Client: My target is a bacterial transcriptional regulator of the PadR family, with this sequence: MSLRSQLLKGILEGCILAIISRNAVYGYELSVKLQEYGLTVSEGSIYPILLRLQKEKLIRGEMKKSPSGPNRKYYFLTEEGAQALEDFQKNWEEIKPPVDSLLRKETDHAQERNDQVE

The starting design is a 71-residue minibinder: SFKDYGYSIEELEQMLADLEKQVAAKQRSIFEVHKGLVLDLLKEARENGDEEAYENAVEALYFLQDIVKAQ

In silico complex, binder last:
């Protein structure tokens, strides 16, 4: 597994909770939504994550009729899942700025303070 | 559960086999991951009477159907 894939794996669960919080989706629809955001590592990862989230009781499924296919299990956040999403959002906002700061080039900071040369 | 979906475990195994005949080469790696998952869940359902494993197997099989349909 690549380093990019390892990073995305931790982020992907929070992103899945966010999508489920906004829309009732079943597994394939979730995969389509993730692709639209450019957040898929591999479609092979999505259903194992859904099973884990169900086992941890962060999401629940409900059988509903789909427009033209068989009945599907649509996913919804539990109260625990809504809390997990909120915690993820808070952690992300705390982690992102210092990581961005460490990863910025030294010359970018110097140029922002001195308006000598761009 | 069986009463929510109406398939026997044997029927689900046949559906998986039929889908495998239809999967395109570029979808093979995704198919193999989910095939393994479906078979593990069906084994758990058969051996332990695990209704949740059965439901999850059907839903993973439906995911495979959607992938095959979209190719």
């Amino acid at each position: 597994m690549s380093l990019r894939s390892q990073l995305l794996k931790g982020i992907l669960e929070g992103c899945i909770l966010a999508i489920i919080s906004r829309n009732a989706v079943y597994g394939y629809e979730l995969s389509v939504k993730l692709q639209e955001y450019g957040l898929t590592v591999s479609e092979g990862s999505i259903y194992p994550i859904l099973l884990r989230l169900q086992k941890e009781k962060l999401i629940r499924g409900e059988m509903k009729k789909s427009p033209s296919g068989p009945n599907r299990k649509y996913y919804f956040l539990t109260e625990e899942g809504a809390q997990a999403l909120e915690d993820f959002q808070k952690n992300w906002e705390e982690i992102k700025p210092p990581v961005d700061s460490l990863l910025r080039k030294e010359t970018d900071h110097a140029q922002e303070r001195n308006d000598q040369v761009e | 559960s069986f009463k929510d979906y109406g398939y026997s475990i044997e029927e689900l195994e046949q559906m998986l086999a039929d889908l495998e005949k239809q999967v395109a080469a570029k979808q093979r790696s995704i198919f193999e991951v989910h095939k393994g998952l479906v078979l593990d869940l069906l084994k758990e359902a058969r051996e332990n009477g695990d209704e949740e494993a059965y439901e999850n197997a059907v839903e993973a099989l439906y995911f495979l159907q959607d992938i095959v349909k979209a190719q």

What does the site look like?

Consultant: Every structure and binding effect discussed here is a prediction, and nothing is measured. The target offers a helical surface that includes Tyr28, Glu43, Gly44, Tyr47 and Leu51, beside strands carrying Met63, Arg72 and Lys73.

On the binder's second helix, Ile30, Val33, His34 and Leu37 lie along the target from Glu43 to Leu51. On its third helix, Glu55 and Asp66 form salt bridges with target Lys73 and Arg72, respectively, while Phe63 and Ile67 rest against target Tyr28.

Client: What does Glu59→Leu do, in the binder's third helix?

Consultant: It is predicted to diminish binding greatly. Glu59 lies against target Tyr47 and Lys73 and hydrogen-bonds to the Lys73 backbone. A leucine side chain cannot make that bond, which may be the trouble, but the variant's placement on the target is too uncertain to describe its contacts. Glu59 stays.

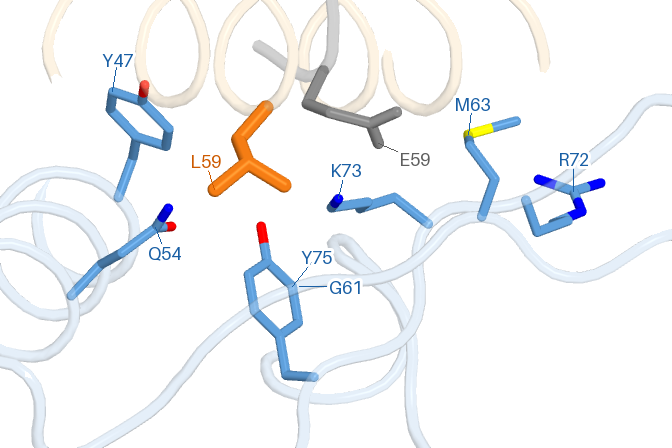
Glu59→Leu, with the old side chain gray, the new one orange and target residues, including Tyr47, Arg72 and Lys73, blue. The close-ups each come from a single predicted structure, whose polar contacts are dashed; the text goes by what most predictions agree on, which may be fewer bonds.

Client: And next door, Ala60→Ile?

Consultant: That variant is a far better predicted binder. Both side chains touch target Tyr47, but the larger isoleucine probably fills the space beside the ring more completely. Elsewhere, binder Leu37 reaches target Pro48, Glu52 hydrogen-bonds to target Gln54 and Glu55 meets target Met63, although Phe63 leaves target Ser31. This becomes the best design so far.

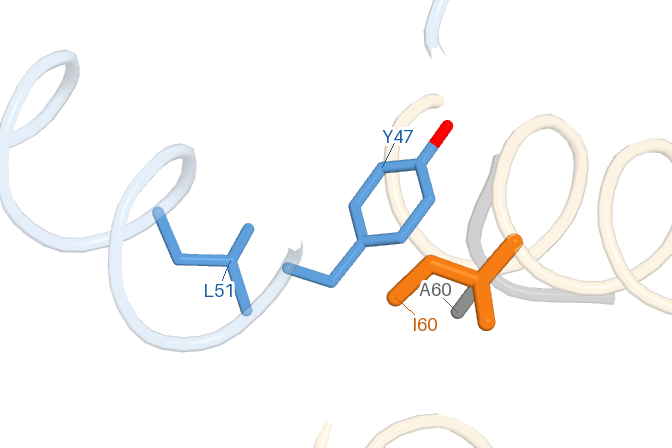
Ala60→Ile beside target Tyr47 and Leu51.

Client: With Ile60 in place, how does Glu59→Asn fare?

Consultant: It gives a poorer predicted binder. Glu59 now has a salt bridge to target Arg72 and hydrogen bonds to Tyr47 and the backbones of Gly27 and Lys73. Asparagine bonds to target Tyr47, Tyr75 and the Lys73 backbone, but gives up the salt bridge, the Gly27 bond and the packing against Tyr47. Its shorter reach may be responsible, and glutamate is kept.

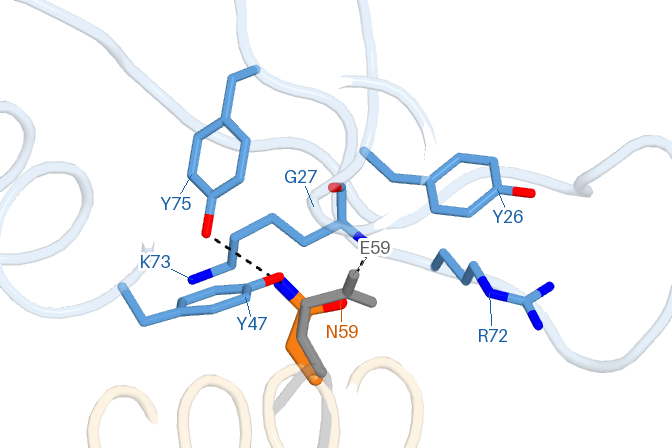
Glu59→Asn among target Gly27, Tyr47, Arg72, Lys73 and Tyr75.

Client: What about Ser29→Lys, in the second helix?

Consultant: Predicted binding is essentially unchanged. Ser29 touches target Glu43, whereas lysine finds no lasting partner despite its complementary charge. A flexible lysine may simply remain in water. The mutation is not carried forward.

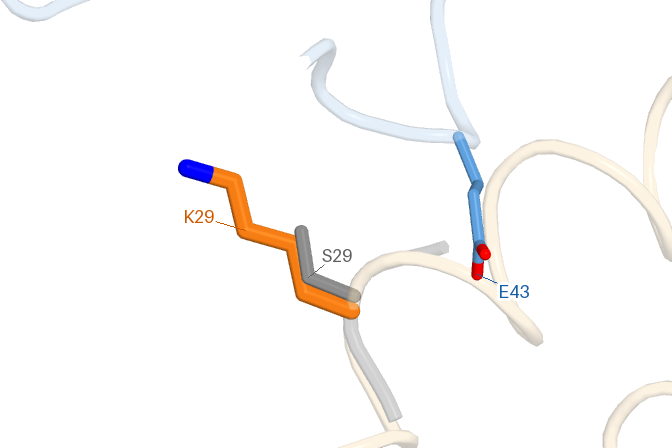
Ser29→Lys near target Glu43.

Client: Suppose His34→Gln and Tyr62→Lys come together.

Consultant: The pair is predicted to diminish binding. His34 contacts target Ser45 and Tyr47, and glutamine retains only Tyr47. In the third helix, Tyr62 lies against target Pro70 and Arg72, while lysine instead hydrogen-bonds to the Asn71 backbone. Binder Glu55 also loses target Met63, and Glu59 its salt bridge to Arg72. Losing the aromatic packing is a plausible cost, but either mutation could be responsible. Neither is kept.

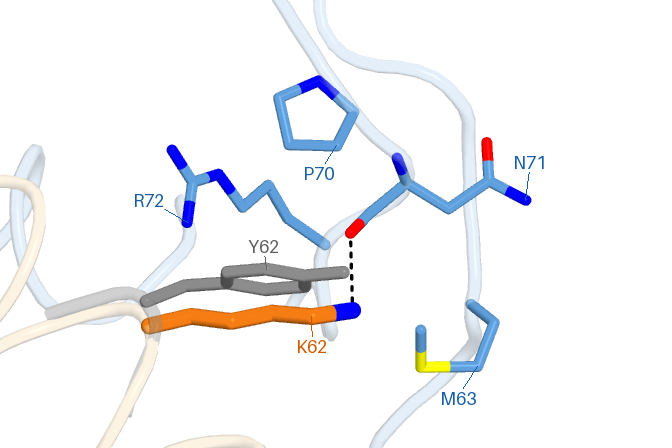
Tyr62→Lys with target Pro70, Asn71 and Arg72.

Client: How about Gln27→His with His34→Asn?

Consultant: Together they are predicted to boost binding. Asn34 replaces histidine's packing with a hydrogen bond to target Ser45, a natural partner for a small amide, and binder Phe63 regains target Ser31. Position 27, in the second helix, has no persistent contact before or after. The new bond may help, though the two effects cannot be separated. Both mutations enter the best design so far.

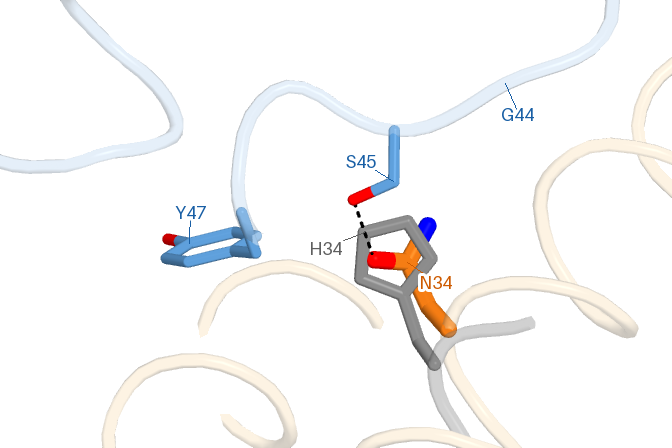
His34→Asn beside target Gly44, Ser45 and Tyr47.

Client: What happens with Glu52→Ser, in the third helix?

Consultant: The result is a poorer predicted binder. Glu52 hydrogen-bonds to target Gln54, and serine seems too short to reach it. Binder Glu59 also loses its contacts with target Gly27 and Tyr47, suggesting that Glu52 helps seat the helix. It stays.

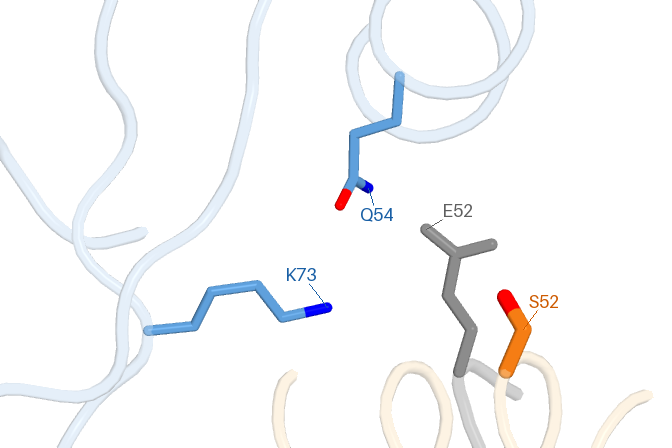
Glu52→Ser with target Gln54 and Lys73.

Client: And Asn34→Gly?

Consultant: This is predicted to diminish binding sharply. The hydrogen bond to target Ser45 disappears, and glycine offers no stable contact in return. Glycine also tends to loosen a helix, which could add to the cost at this spot. Asn34 is retained.

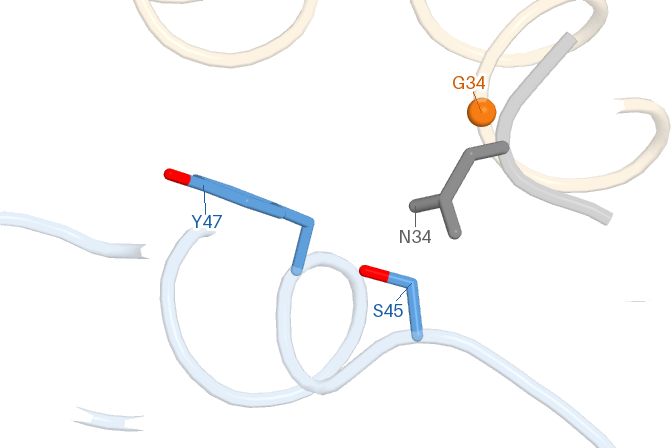
Asn34→Gly near target Ser45 and Tyr47.

Client: What does adding a hydroxyl through Phe63→Tyr do?

Consultant: It leaves predicted binding about level. Phe63 nestles against target Gly27, Tyr28, Ser31 and Tyr47. Tyrosine keeps the two aromatic partners, and binder Leu37 picks up target Tyr47. Either ring appears to serve, and the design continues with phenylalanine.

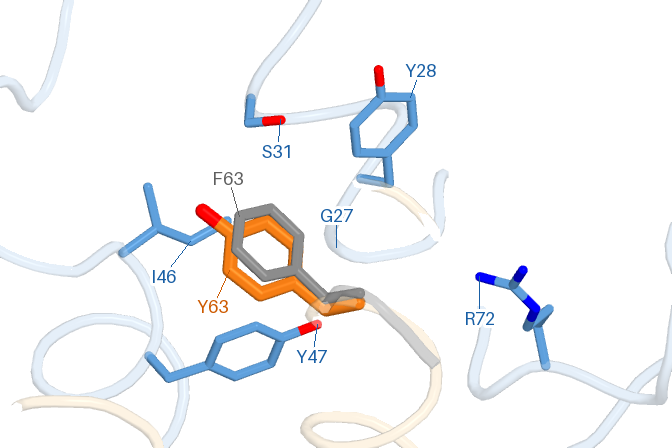
Phe63→Tyr among target Gly27, Tyr28, Ser31 and Tyr47.

Client: How do Leu41→Ile and Tyr62→Asp do together?

Consultant: They make a much poorer predicted binder. Position 41, in the second helix, only grazes target Leu51 with either side chain. Asp62 gives up tyrosine's packing against target Pro70 and Arg72 and merely brushes Asn71 and Arg72. Binder Glu59 trades hydrogen bonds with target Gly27 and Tyr47 for one with Tyr75 and a salt bridge to Lys73, while binder Glu52 loses target Gln54.

A negative charge near the arginine may be no substitute for a broad ring, but Ile41 could share the blame. Both are dropped.

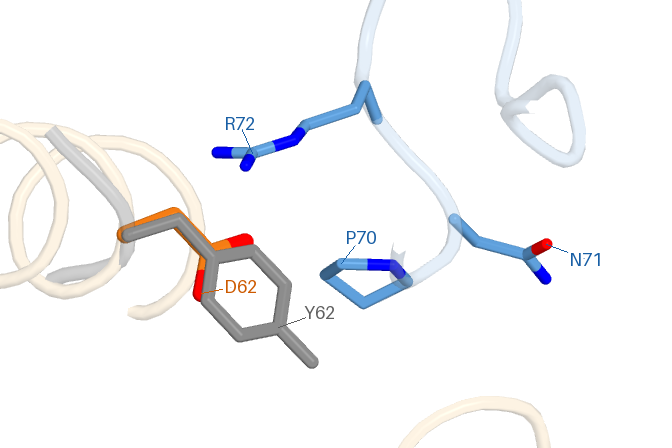
Tyr62→Asp beside target Pro70, Asn71 and Arg72.

Client: Back at position 29, what about Ser29→Glu?

Consultant: The variant is a comparable predicted binder. Serine now only skims target Glu43, whereas glutamate lies against it, and binder Leu37 gains target Tyr47. With neither charge making a difference, position 29 looks tolerant. Serine remains.

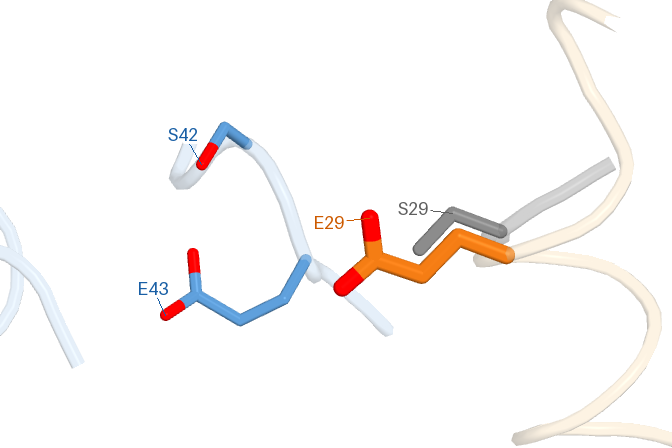
Ser29→Glu near target Ser42 and Glu43.

Client: And its neighbour, Ile30→Gly?

Consultant: That mutation is predicted to boost binding. Isoleucine has only glancing contact with target Ser42 and Gly44, and glycine is similarly light against those two and Glu43. The larger changes are nearby: binder His27 gains a hydrogen bond to target Glu43, Asn34 switches from target Ser45 to the Glu43 backbone, and Leu37 meets target Tyr47. Binder Glu59 loses its bonds to target Gly27 and Tyr47.

Removing bulk may let the second helix settle closer to the target. The best design so far now includes Gly30.

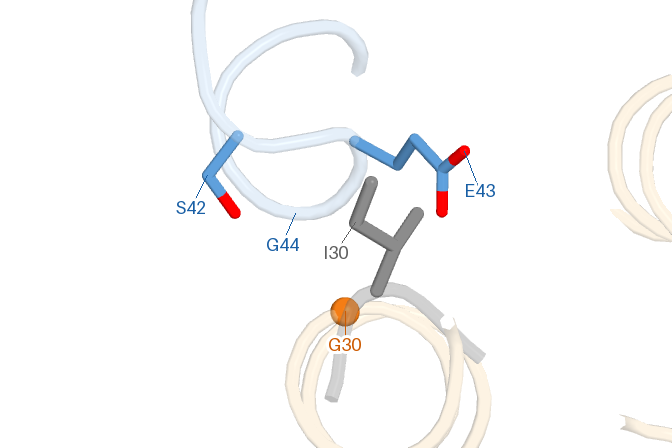
Ile30→Gly facing target Ser42, Glu43 and Gly44.

Client: On that background, how does Glu59→Tyr compare?

Consultant: It is a far poorer predicted binder. Tyrosine rests on target Met63 and Lys73, but lacks glutamate's salt bridge to Arg72 and its bond to the Lys73 backbone. Binder Glu55 also loses its salt bridge to target Lys73, and Asn56 its hydrogen bond to target Gln54. The bulky ring probably disrupts this polar cluster, so Glu59 is kept.

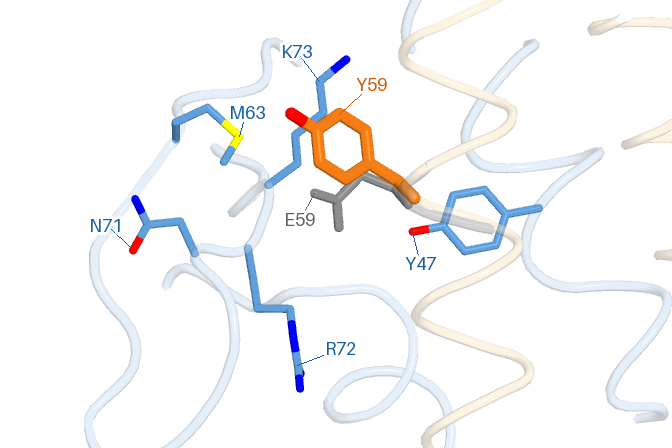
Glu59→Tyr with target Met63, Arg72 and Lys73.

Client: What about Phe63→Met plus Ile67→Ala?

Consultant: The combination is predicted to diminish binding substantially. Phe63 now touches target Gly27, Tyr28, Glu43, Ile46 and Tyr47, of which methionine keeps only the tyrosines. Ile67 lies against target Glu43, while alanine scarcely reaches Tyr28. Both mutations remove hydrophobic surface, a likely cause, although their shares are unknown. Neither goes forward.

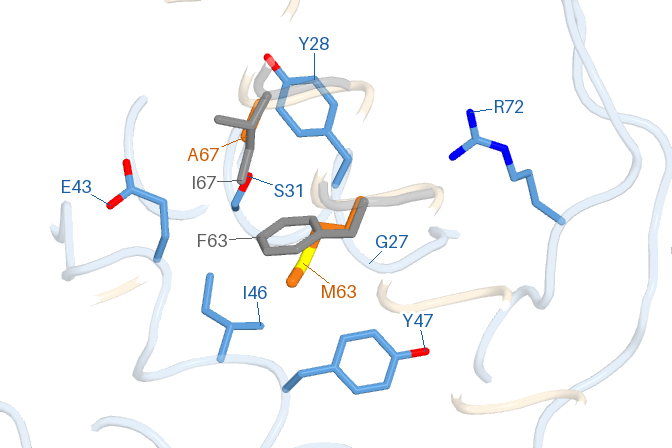
Phe63→Met and Ile67→Ala among target Tyr28, Glu43, Ile46 and Tyr47.

Client: And Glu59→Gln?

Consultant: Predicted binding holds about steady. Like glutamate, glutamine lies along target Arg72 and Lys73 and bonds to the Lys73 backbone. The salt bridge goes, as does the bond from binder Asn56 to target Gln54. Taken with leucine, asparagine and tyrosine, this suggests that length and a polar tip matter more than charge. The design keeps Glu59.

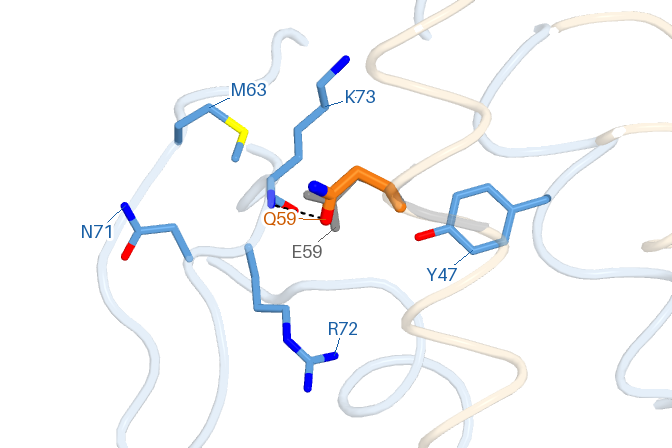
Glu59→Gln beside target Tyr47, Arg72 and Lys73.

Client: What comes of pairing Leu37→Arg with Asn56→Glu?

Consultant: A much poorer predicted binder results. Leu37 covers the hydrophobic patch of target Tyr47, Pro48 and Leu51, whereas arginine makes only faint contact with Leu51. In the third helix, Glu56 still touches target Leu51 but lacks asparagine's hydrogen bonds to Gln54 and Lys73. Binder Glu59 shifts its packing from target Arg72 to Tyr47. Charges may be hard to accommodate around this patch, though neither mutation is tested alone. Both are left out.

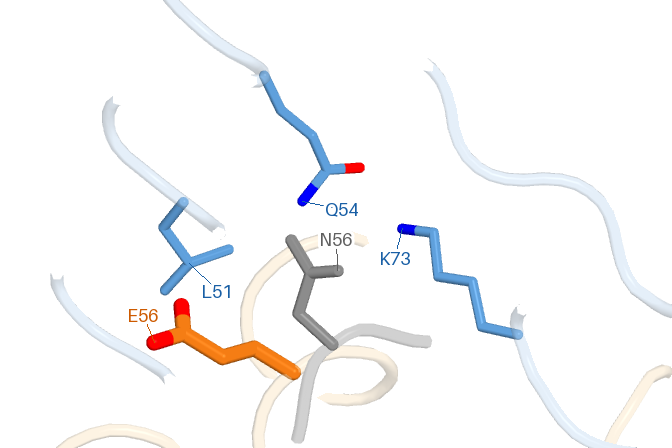
Asn56→Glu with target Leu51, Gln54 and Lys73.

Client: How about Asp4→Pro, in the loop near the binder's N-terminus?

Consultant: It makes little difference to predicted binding. Neither residue holds a consistent contact with the target, which fits that outcome. Asp4 stays.

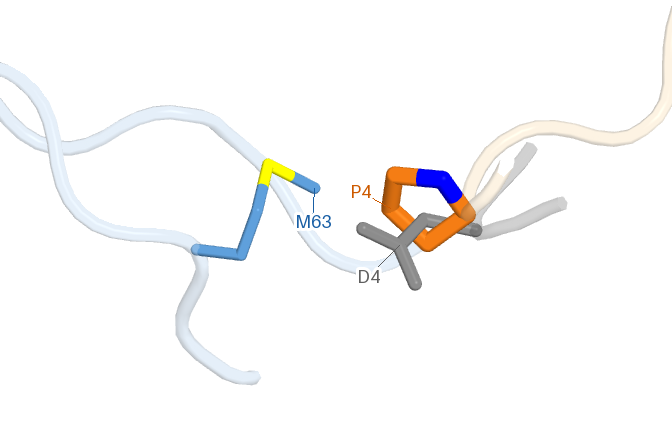
Asp4→Pro shown with target Met63.

Client: And Ile67→Thr?

Consultant: This variant is about as good a predicted binder as the best design so far. Threonine preserves isoleucine's contact with target Glu43 and adds Tyr28. Both side chains branch close to the backbone, which may be enough here. Ile67 is retained.

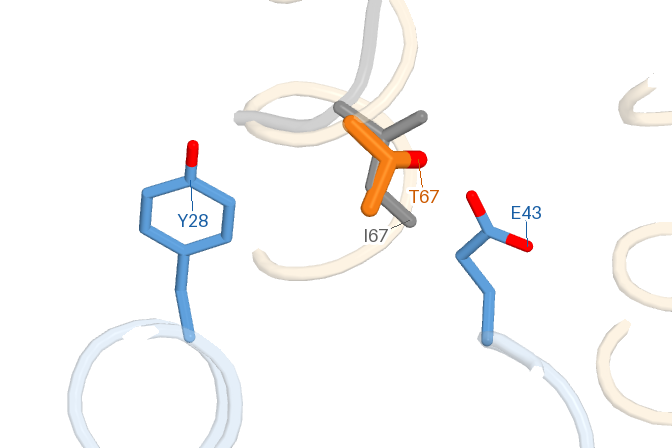
Ile67→Thr near target Tyr28 and Glu43.

Client: Which design is best overall?

Consultant: The one carrying Gln27→His, Ile30→Gly, His34→Asn and Ala60→Ile. It is a far better predicted binder than the start, and its interface is modelled with confidence. Its sequence is: SFKDYGYSIEELEQMLADLEKQVAAKHRSGFEVNKGLVLDLLKEARENGDEEAYENAVEILYFLQDIVKAQ

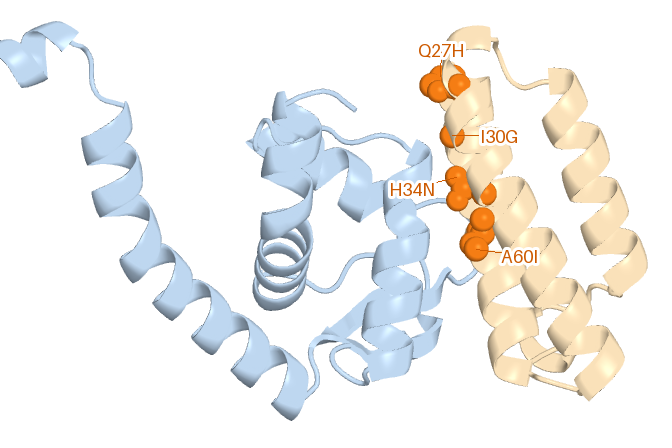
The whole final complex, with the target pale blue, the binder pale orange and side chains that differ from the start as orange spheres.

Client: So what does this target want from a binder?

Consultant: The predictions favor hydrophobic packing bordered by well-placed polar groups. Against target Tyr47, they strongly prefer isoleucine to alanine at binder position 60. Leucine at 37 and an aromatic ring at 63 complete that packing, while binder Tyr62 covers target Pro70 and Arg72. The case for those three rests on paired mutations, so it is less certain.

For polar contacts, they favor glutamate or glutamine at 59 to reach the target's Lys73 backbone, and glutamate at 52 for target Gln54. Binder Asn56 probably supports that cluster. Facing target Glu43, they favor glycine at 30 and asparagine at 34, with binder His27 adding a hydrogen bond.

They argue against leucine, asparagine or tyrosine at binder position 59, glycine at 34 and serine at 52. More tentatively, avoid charges at 37, 56 and 62, and shrinking 63 and 67 together. Positions 4 and 29 tolerate the substitutions considered, and 67 accepts threonine.